# Designing an antibody Fv against thymidylate synthase

Target, thymidylate synthase: MERKYELSTGILECYPLYAIFHFNAPFYDRDEAKEFVQTIDTHYKNRKCVVISNREMAKNVNPEVYNSVKSKCVIGIAIVSNSEIVKKEAYNEQGLFEGAFSYFGTIEEAEDWAKTVISDY

Starting Fv, numbered sequentially along each chain: VH: QVHLQQSGAELMKPGASVKISCKATGYTLTAFSLEWVKQRPGHGLEWLGEIMPSTGEAHYNEKFKGKATFTTDTSSNTAYMQLSSLTSEDSAVYYCSRRIFSFKNNYWGQGTSVTVSS VL: DIVMTQATPSIPVTPGESVSISCRSNKSLLDSDGPSFLYWFLQRPGQSPRLLIFRTSNRASGVPDRFSGSGSGTAFTLRISRVEAADVGIYFCLQRVGSSRTFGAGTKLELK

Folding the sequences together gives this model.
Amino acid sequence: MERKYELSTGILECYPLYAIFHFNAPFYDRDEAKEFVQTIDTHYKNRKCVVISNREMAKNVNPEVYNSVKSKCVIGIAIVSNSEIVKKEAYNEQGLFEGAFSYFGTIEEAEDWAKTVISDY
Amino acid sequence: QVHLQQSGAELMKPGASVKISCKATGYTLTAFSLEWVKQRPGHGLEWLGEIMPSTGEAHYNEKFKGKATFTTDTSSNTAYMQLSSLTSEDSAVYYCSRRIFSFKNNYWGQGTSVTVSS
Amino acid sequence: DIVMTQATPSIPVTPGESVSISCRSNKSLLDSDGPSFLYWFLQRPGQSPRLLIFRTSNRASGVPDRFSGSGSGTAFTLRISRVEAADVGIYFCLQRVGSSRTFGAGTKLELK
Repeated sequence: MERKYELSTGILECYPLYAIFHFNAPFYDRDEAKEFVQTIDTHYKNRKCVVISNREMAKNVNPEVYNSVKSKCVIGIAIVSNSEIVKKEAYNEQGLFEGAFSYFGTIEEAEDWAKTVISDY
Repeated sequence: QVHLQQSGAELMKPGASVKISCKATGYTLTAFSLEWVKQRPGHGLEWLGEIMPSTGEAHYNEKFKGKATFTTDTSSNTAYMQLSSLTSEDSAVYYCSRRIFSFKNNYWGQGTSVTVSS
Repeated sequence: DIVMTQATPSIPVTPGESVSISCRSNKSLLDSDGPSFLYWFLQRPGQSPRLLIFRTSNRASGVPDRFSGSGSGTAFTLRISRVEAADVGIYFCLQRVGSSRTFGAGTKLELK
């Protein structure tokens, strides 16, 4: 782990090839997305990364974040949850993100996928 | 170099089933979603749906639900589409395509022609 | 149920001319803060479709700058300046709002 950041919406753990975001907020809107993207872009600079979004059941990320606030570093998003509700909502969100997108039940699966995405970039 | 190689043309009888392959080389199939598209003369291009090979989950255009089934074999880096209960309306060229990314290349297979003779 | 309409099925053109191809949707393709979810493809004779323009106006990798996209909401235009013989083919628009994907019927560009 290169660094950990405490954001208004959760904890961001930055690794060399990917970042794990432990989402913990009732909502995630444009201002929260700006904070996230600024932190990611400042940390990774000219590097590329995958974001692993660790979500609990019944919480939605506002899908407008994928379109309204864009990162120069993020080339893929993995959603981690065991909720079928979150899984269905993640599929709808992927239509708004122009990059690699997938869904997993565990962080370990998402980490392996992130390494694959980065190596294919 | 990314390449999507599809299986060869199929001549089929009504009522049969056919399975088309799409082999990926130059990238790992599980990294990106794969889409399937149908092309008939006079009907243009129709999106059939997509599969996320990392999860095996497929999402279908409602018009083709029950007609098309998407699968993958990650060990061979190959995606498949099966068409069931073939009719003359299924006669078309079918493409696999890697999901569009804003700055990356967009890759399509060469197409597979399916002809259903009456 | 987003329907994409390309009202002109064929456009004859002389090499060196500029041409515009129109695409319309029955529902807004607006993104709240960004370009509309509208994409352009070219299918040359005997080839697979090739992405030209993503998100209304962004050129895909390797696409010459004589191709440009514009529009917003429900009305979109692909402009090709100084048409070349290699531009012959069928141009499709595509919408990708959410999980919905529909193509226009295509506009064939042919040399006079």

All structures here, and all verdicts on whether binding rises, falls or holds, are computed rather than measured.

## The VH loops and VL CDR3

How does the starting Fv fare with VH T55A/R99S and VL S99L?

Result: Predicted affinity is far lower. Originally, VH T55 lies against target Y103, VH R99 touches target Q94 and hydrogen-bonds to its backbone, and VL S99 grazes target Y91. Shortening both VH side chains may remove support, but the variant cannot be placed reliably and no mutation can be singled out.

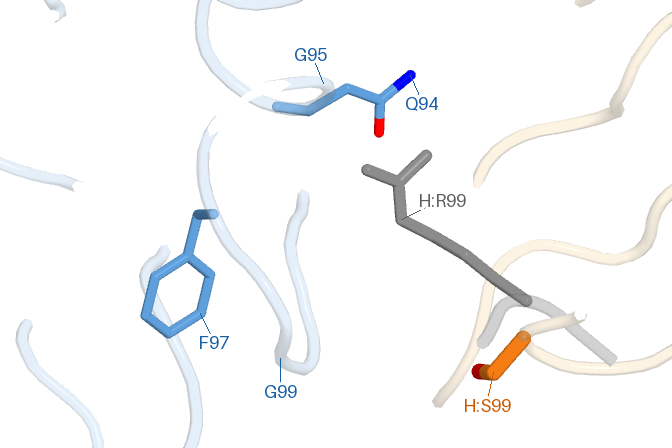
VH R99S, overlaid on the earlier pose near target Q94 and G99, with the old side chain gray, the new orange and the target blue. Here and below, any dashes link polar atoms that lie close in one sampled model; the text follows the consensus of the predictions, so the two can differ.

What does VH E57I do in CDR2?

Result: It is predicted to be damaging. VH E57 forms a salt bridge with target K87, which isoleucine cannot make. That probably matters in this setting, though the new pose is uncertain.

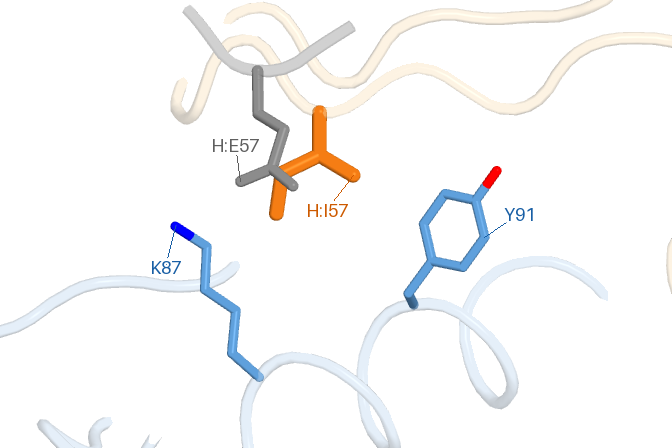
VH E57I beside target K87 and Y91.

What about VH A31S/M52L/R99S?

Result: A large loss is predicted. VH A31 rests on target V117, while VH M52 brushes target Y91, Q94, F101 and S102. As before, serine lacks the reach of VH R99 toward target Q94, but without a dependable model the three effects cannot be separated.

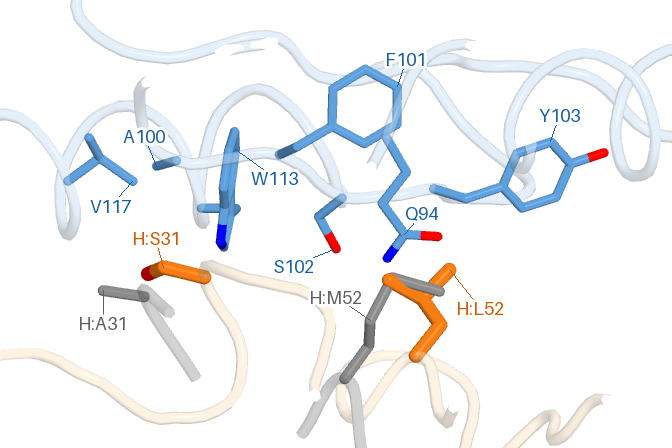
VH A31S/M52L among target Q94, F101, S102, W113 and V117.

What happens with VH E57R?

Result: Predicted affinity drops sharply. Arginine would put a positive charge beside target K87, turning attraction into likely repulsion. The pose is unresolved, but this could explain why it fares worse than neutral isoleucine.

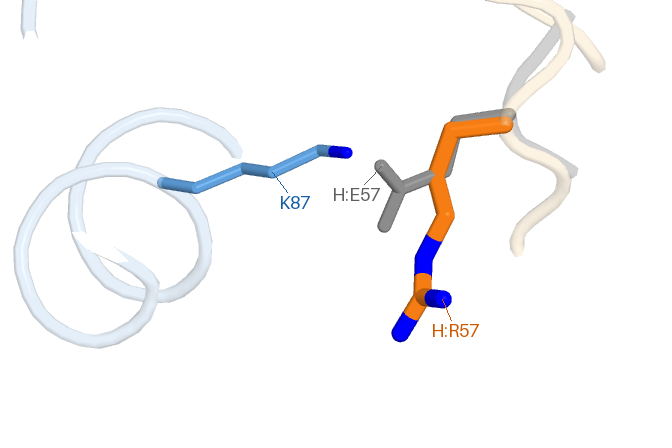
VH E57R, overlaid on the earlier pose beside target K87.

How does VL G98Q in CDR3 compare?

Result: It is inferior by the score. VL G98 only skims target G95 and L96. Glutamine may crowd this spot or restrict the loop, but no trustworthy pose shows which.

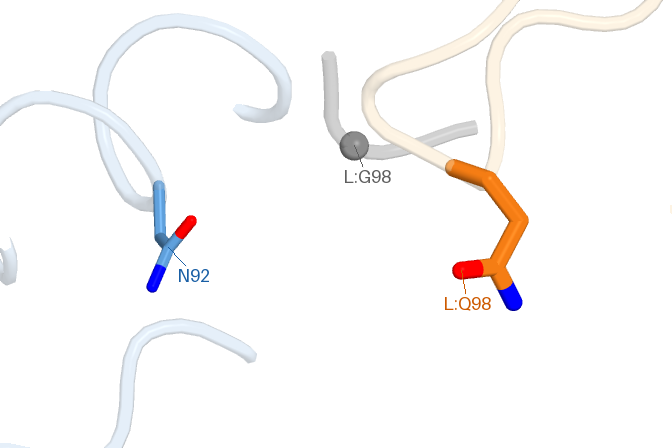
VL G98Q near target N92.

## VL CDR1 and the neighboring loops

What follows from VL D33E?

Result: A predicted loss. VL D33 pairs with the charge of target R30 and sits against target S68. Glutamate keeps the charge but is one carbon longer, so geometry may matter, although the variant's placement is unclear.

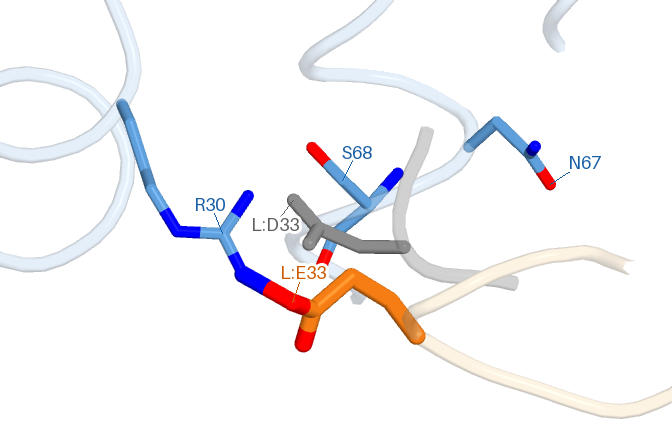
VL D33E with target R30, N67 and S68.

How does VH H59L in CDR2 fare?

Result: Predicted affinity is lower. VH H59 leans on the ring of target Y91. Branched leucine may suit that surface less than flat histidine, though no firm pose confirms it.

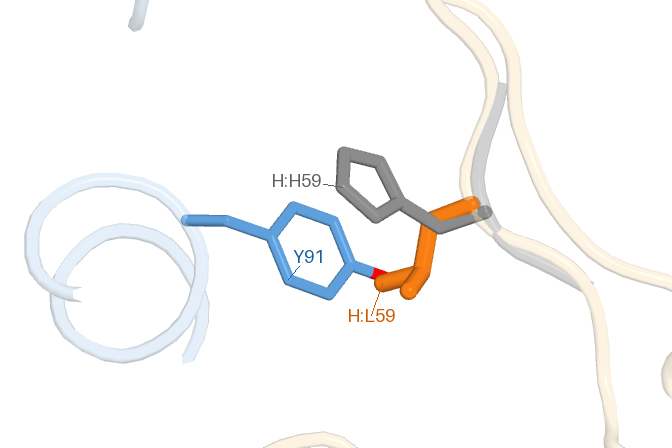
VH H59L, overlaid on the earlier pose beside target Y91.

What do VH A31W/S54T and VL R101D do together?

Result: They are predicted to be very damaging. VH S54 hydrogen-bonds to target S102 and touches target F104, while VL R101 has no lasting target contact. The design adds bulk near target V117, branches the serine and reverses a charge. With its position unsettled, the cause remains open.

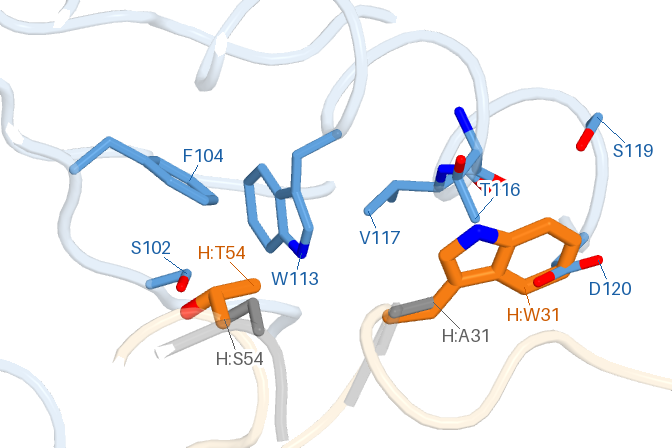
VH A31W/S54T, overlaid on the earlier pose near target S102, F104, W113 and V117.

What about VH A31P/F32Y with VL D33Y?

Result: The design is far inferior by the score and yields no reliable pose. Proline constrains the CDR1 backbone, tyrosine adds a hydroxyl where VH F32 meets target A100, and VL D33Y gives up the charge that pairs with target R30. Any of these could contribute.

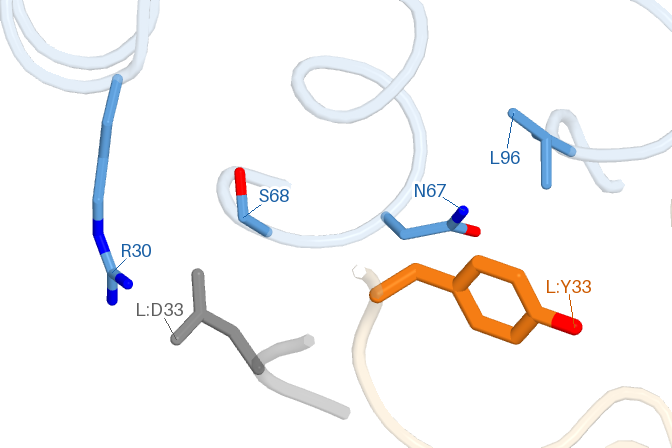
VL D33Y, overlaid on the earlier pose near target R30, N67, S68 and L96.

How does VL D33S compare?

Result: Predicted affinity falls, again with an uncertain pose. Serine cannot form the salt bridge to target R30. Together with the glutamate result, this suggests that both length and charge count here. The starting Fv remains the current lead.

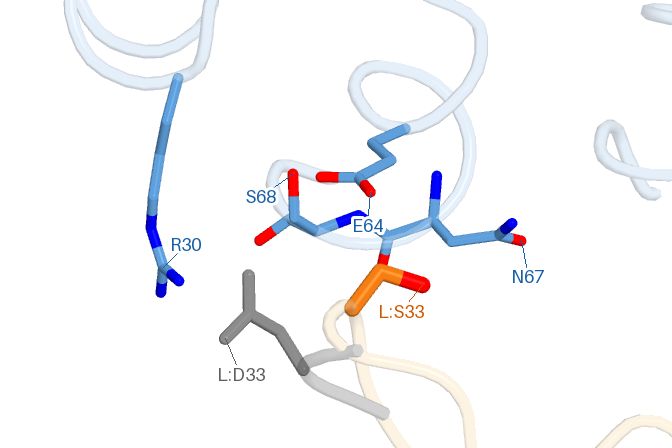
VL D33S, overlaid on the earlier pose near target R30, E64, N67 and S68.

## Around target Y91, Q94 and W113

What comes of VH T55V/E57I with VL S99N?

Result: A large predicted gain makes this the current lead. VH V55 keeps the contact with target Y103 and adds K87. VH I57 loses the salt bridge but still lies along target K87, whose hydrocarbon stem can suit nonpolar neighbors. VL N99 now presses against target Y91 and hydrogen-bonds to its backbone.

Elsewhere, VH M52 settles onto target Y91, and the backbone hydrogen bond to target W113 passes from VH T30 to VH A31. No single mutation can take the credit. Since VH E57I alone is a predicted loss, its companions apparently offset or alter its effect.

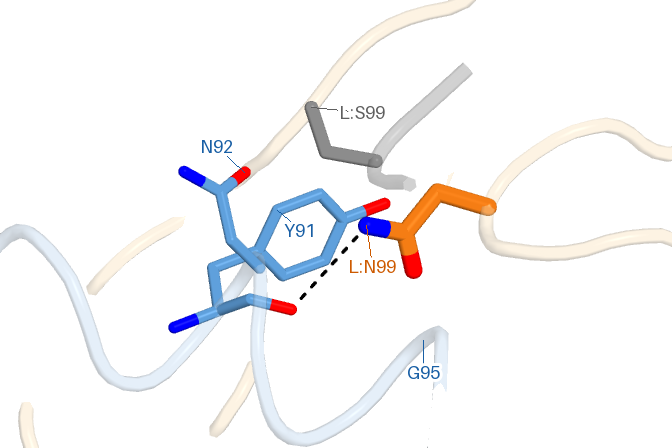
VL S99N with target Y91, N92 and G95.

What does VH A31Y do to this lead?

Result: It is predicted to be strongly advantageous and is carried forward. Tyrosine keeps alanine's backbone hydrogen bond to target W113 and adds packing against target F104, W113 and T116. Its ring probably covers an aromatic patch beyond alanine's reach. VH M52 also gains contact with target F101 and S102, although VL N99 loses its bond to the target Y91 backbone.

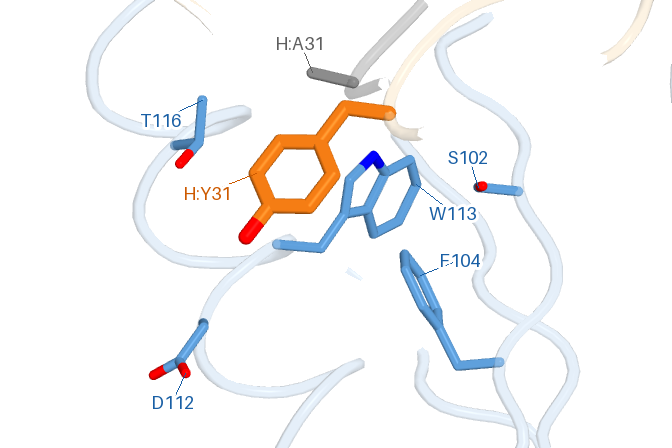
VH A31Y among target F104, D112, W113 and T116.

How does VH Y31E/S33T/H59L fare?

Result: Predicted affinity is much lower than the current lead's. VH E31 holds on to target W113 but no longer reaches F104 or T116. VH T33 preserves serine's hydrogen bond to target Q94, and VL Y39 gains one to target E98. VH L59 still touches target Y91, but VH E50 loses its hold there. Trading a ring for a charge is a plausible cause, though VH H59L is also a predicted loss alone in the starting Fv.

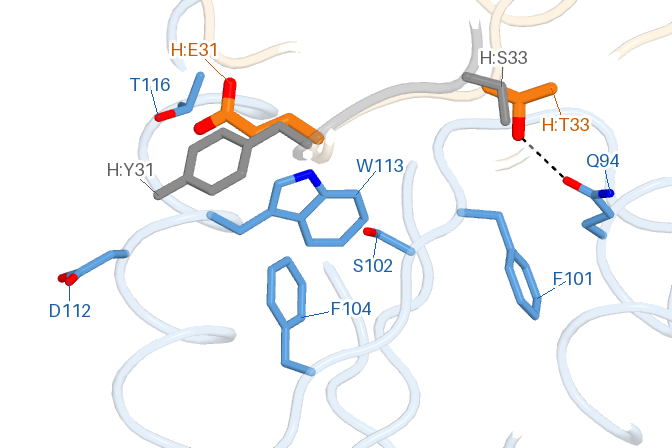
VH Y31E/S33T near target Q94, F104, W113 and T116.

## The target's G95 to G99 stretch

What is the effect of VH R99T in CDR3?

Result: It is predicted to be damaging. In the current lead, VH R99 lies against target Q94 and hydrogen-bonds to the backbones of target Q94 and G99. Threonine makes no persistent contact, presumably because it is too short. VH E50 also loses target Y91, and new contacts from VH I100 and F103 apparently do not compensate.

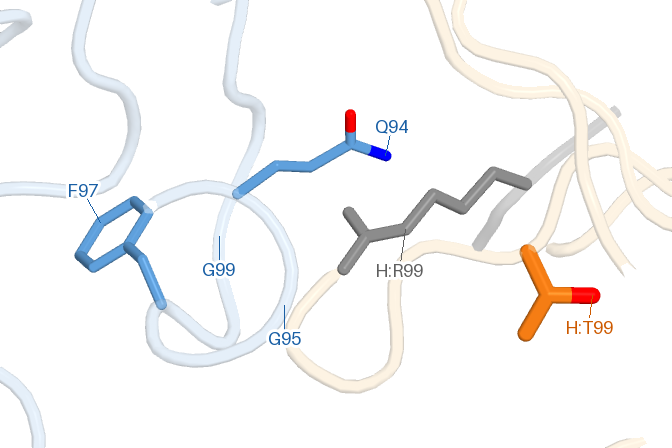
VH R99T near target Q94, G95, F97 and G99.

What does VL G34V do in CDR1?

Result: It is superior by the score and becomes the current lead. Glycine has no stable contact here, whereas valine meets target L96, a natural hydrophobic partner. VH S102 and K104 also gain contacts around target D120 and Y121. These additions seem to outweigh the losses, which include the VL D31 salt bridge to target K70 and the VH R99 bond to the target Q94 backbone.

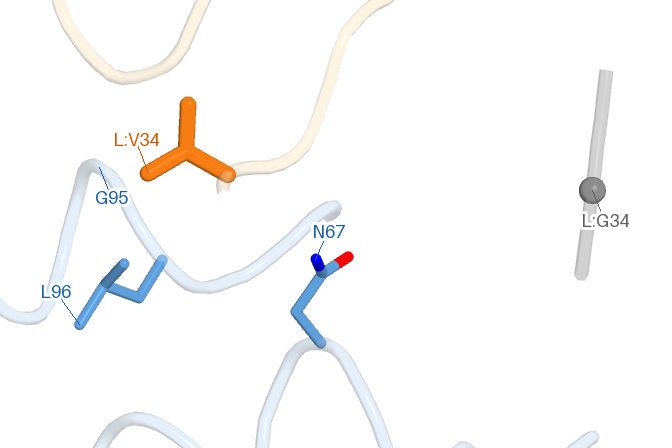
VL G34V near target N67, G95 and L96, with the old binder overlaid on the new pose.

## What the predictions favor

The best design carries VH A31Y/T55V/E57I and VL G34V/S99N. It is far superior to the start by the score, and its interface is modelled with confidence.

Final Fv: VH: QVHLQQSGAELMKPGASVKISCKATGYTLTYFSLEWVKQRPGHGLEWLGEIMPSVGIAHYNEKFKGKATFTTDTSSNTAYMQLSSLTSEDSAVYYCSRRIFSFKNNYWGQGTSVTVSS VL: DIVMTQATPSIPVTPGESVSISCRSNKSLLDSDVPSFLYWFLQRPGQSPRLLIFRTSNRASGVPDRFSGSGSGTAFTLRISRVEAADVGIYFCLQRVGNSRTFGAGTKLELK

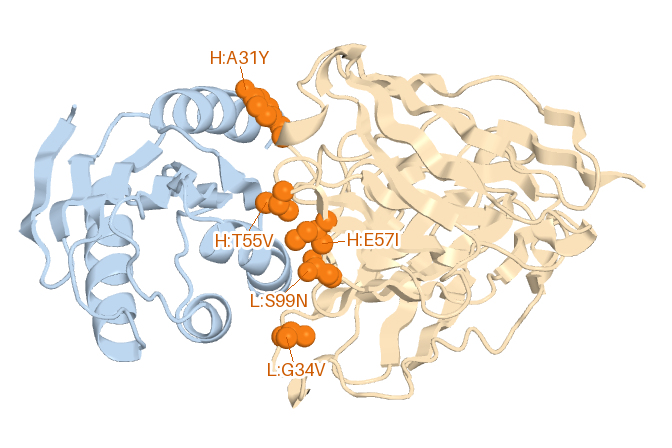
The final complex, with the target pale blue, the binder pale orange and side chains that differ from the start as orange spheres.

The predictions most clearly favor tyrosine at VH 31, against target F104, W113 and T116, and valine at VL 34, against target L96. Nonpolar VH V55 and I57, near target K87, K88 and Y103, are supported only as a set with VL N99.

Target Y91 and Q94 favor packing combined with hydrogen bonds, supplied collectively by VH S33, E50, M52, H59 and R99 and by VL N99. At the acidic positions, the final model pairs VL R55 with target E98 and VH R98 with target D120.

The predictions argue against shortening VH R99, placing a positive charge at VH 57 or introducing isoleucine there alone. In the starting Fv they also disfavor VH H59L, VL G98Q and every replacement tried for VL D33.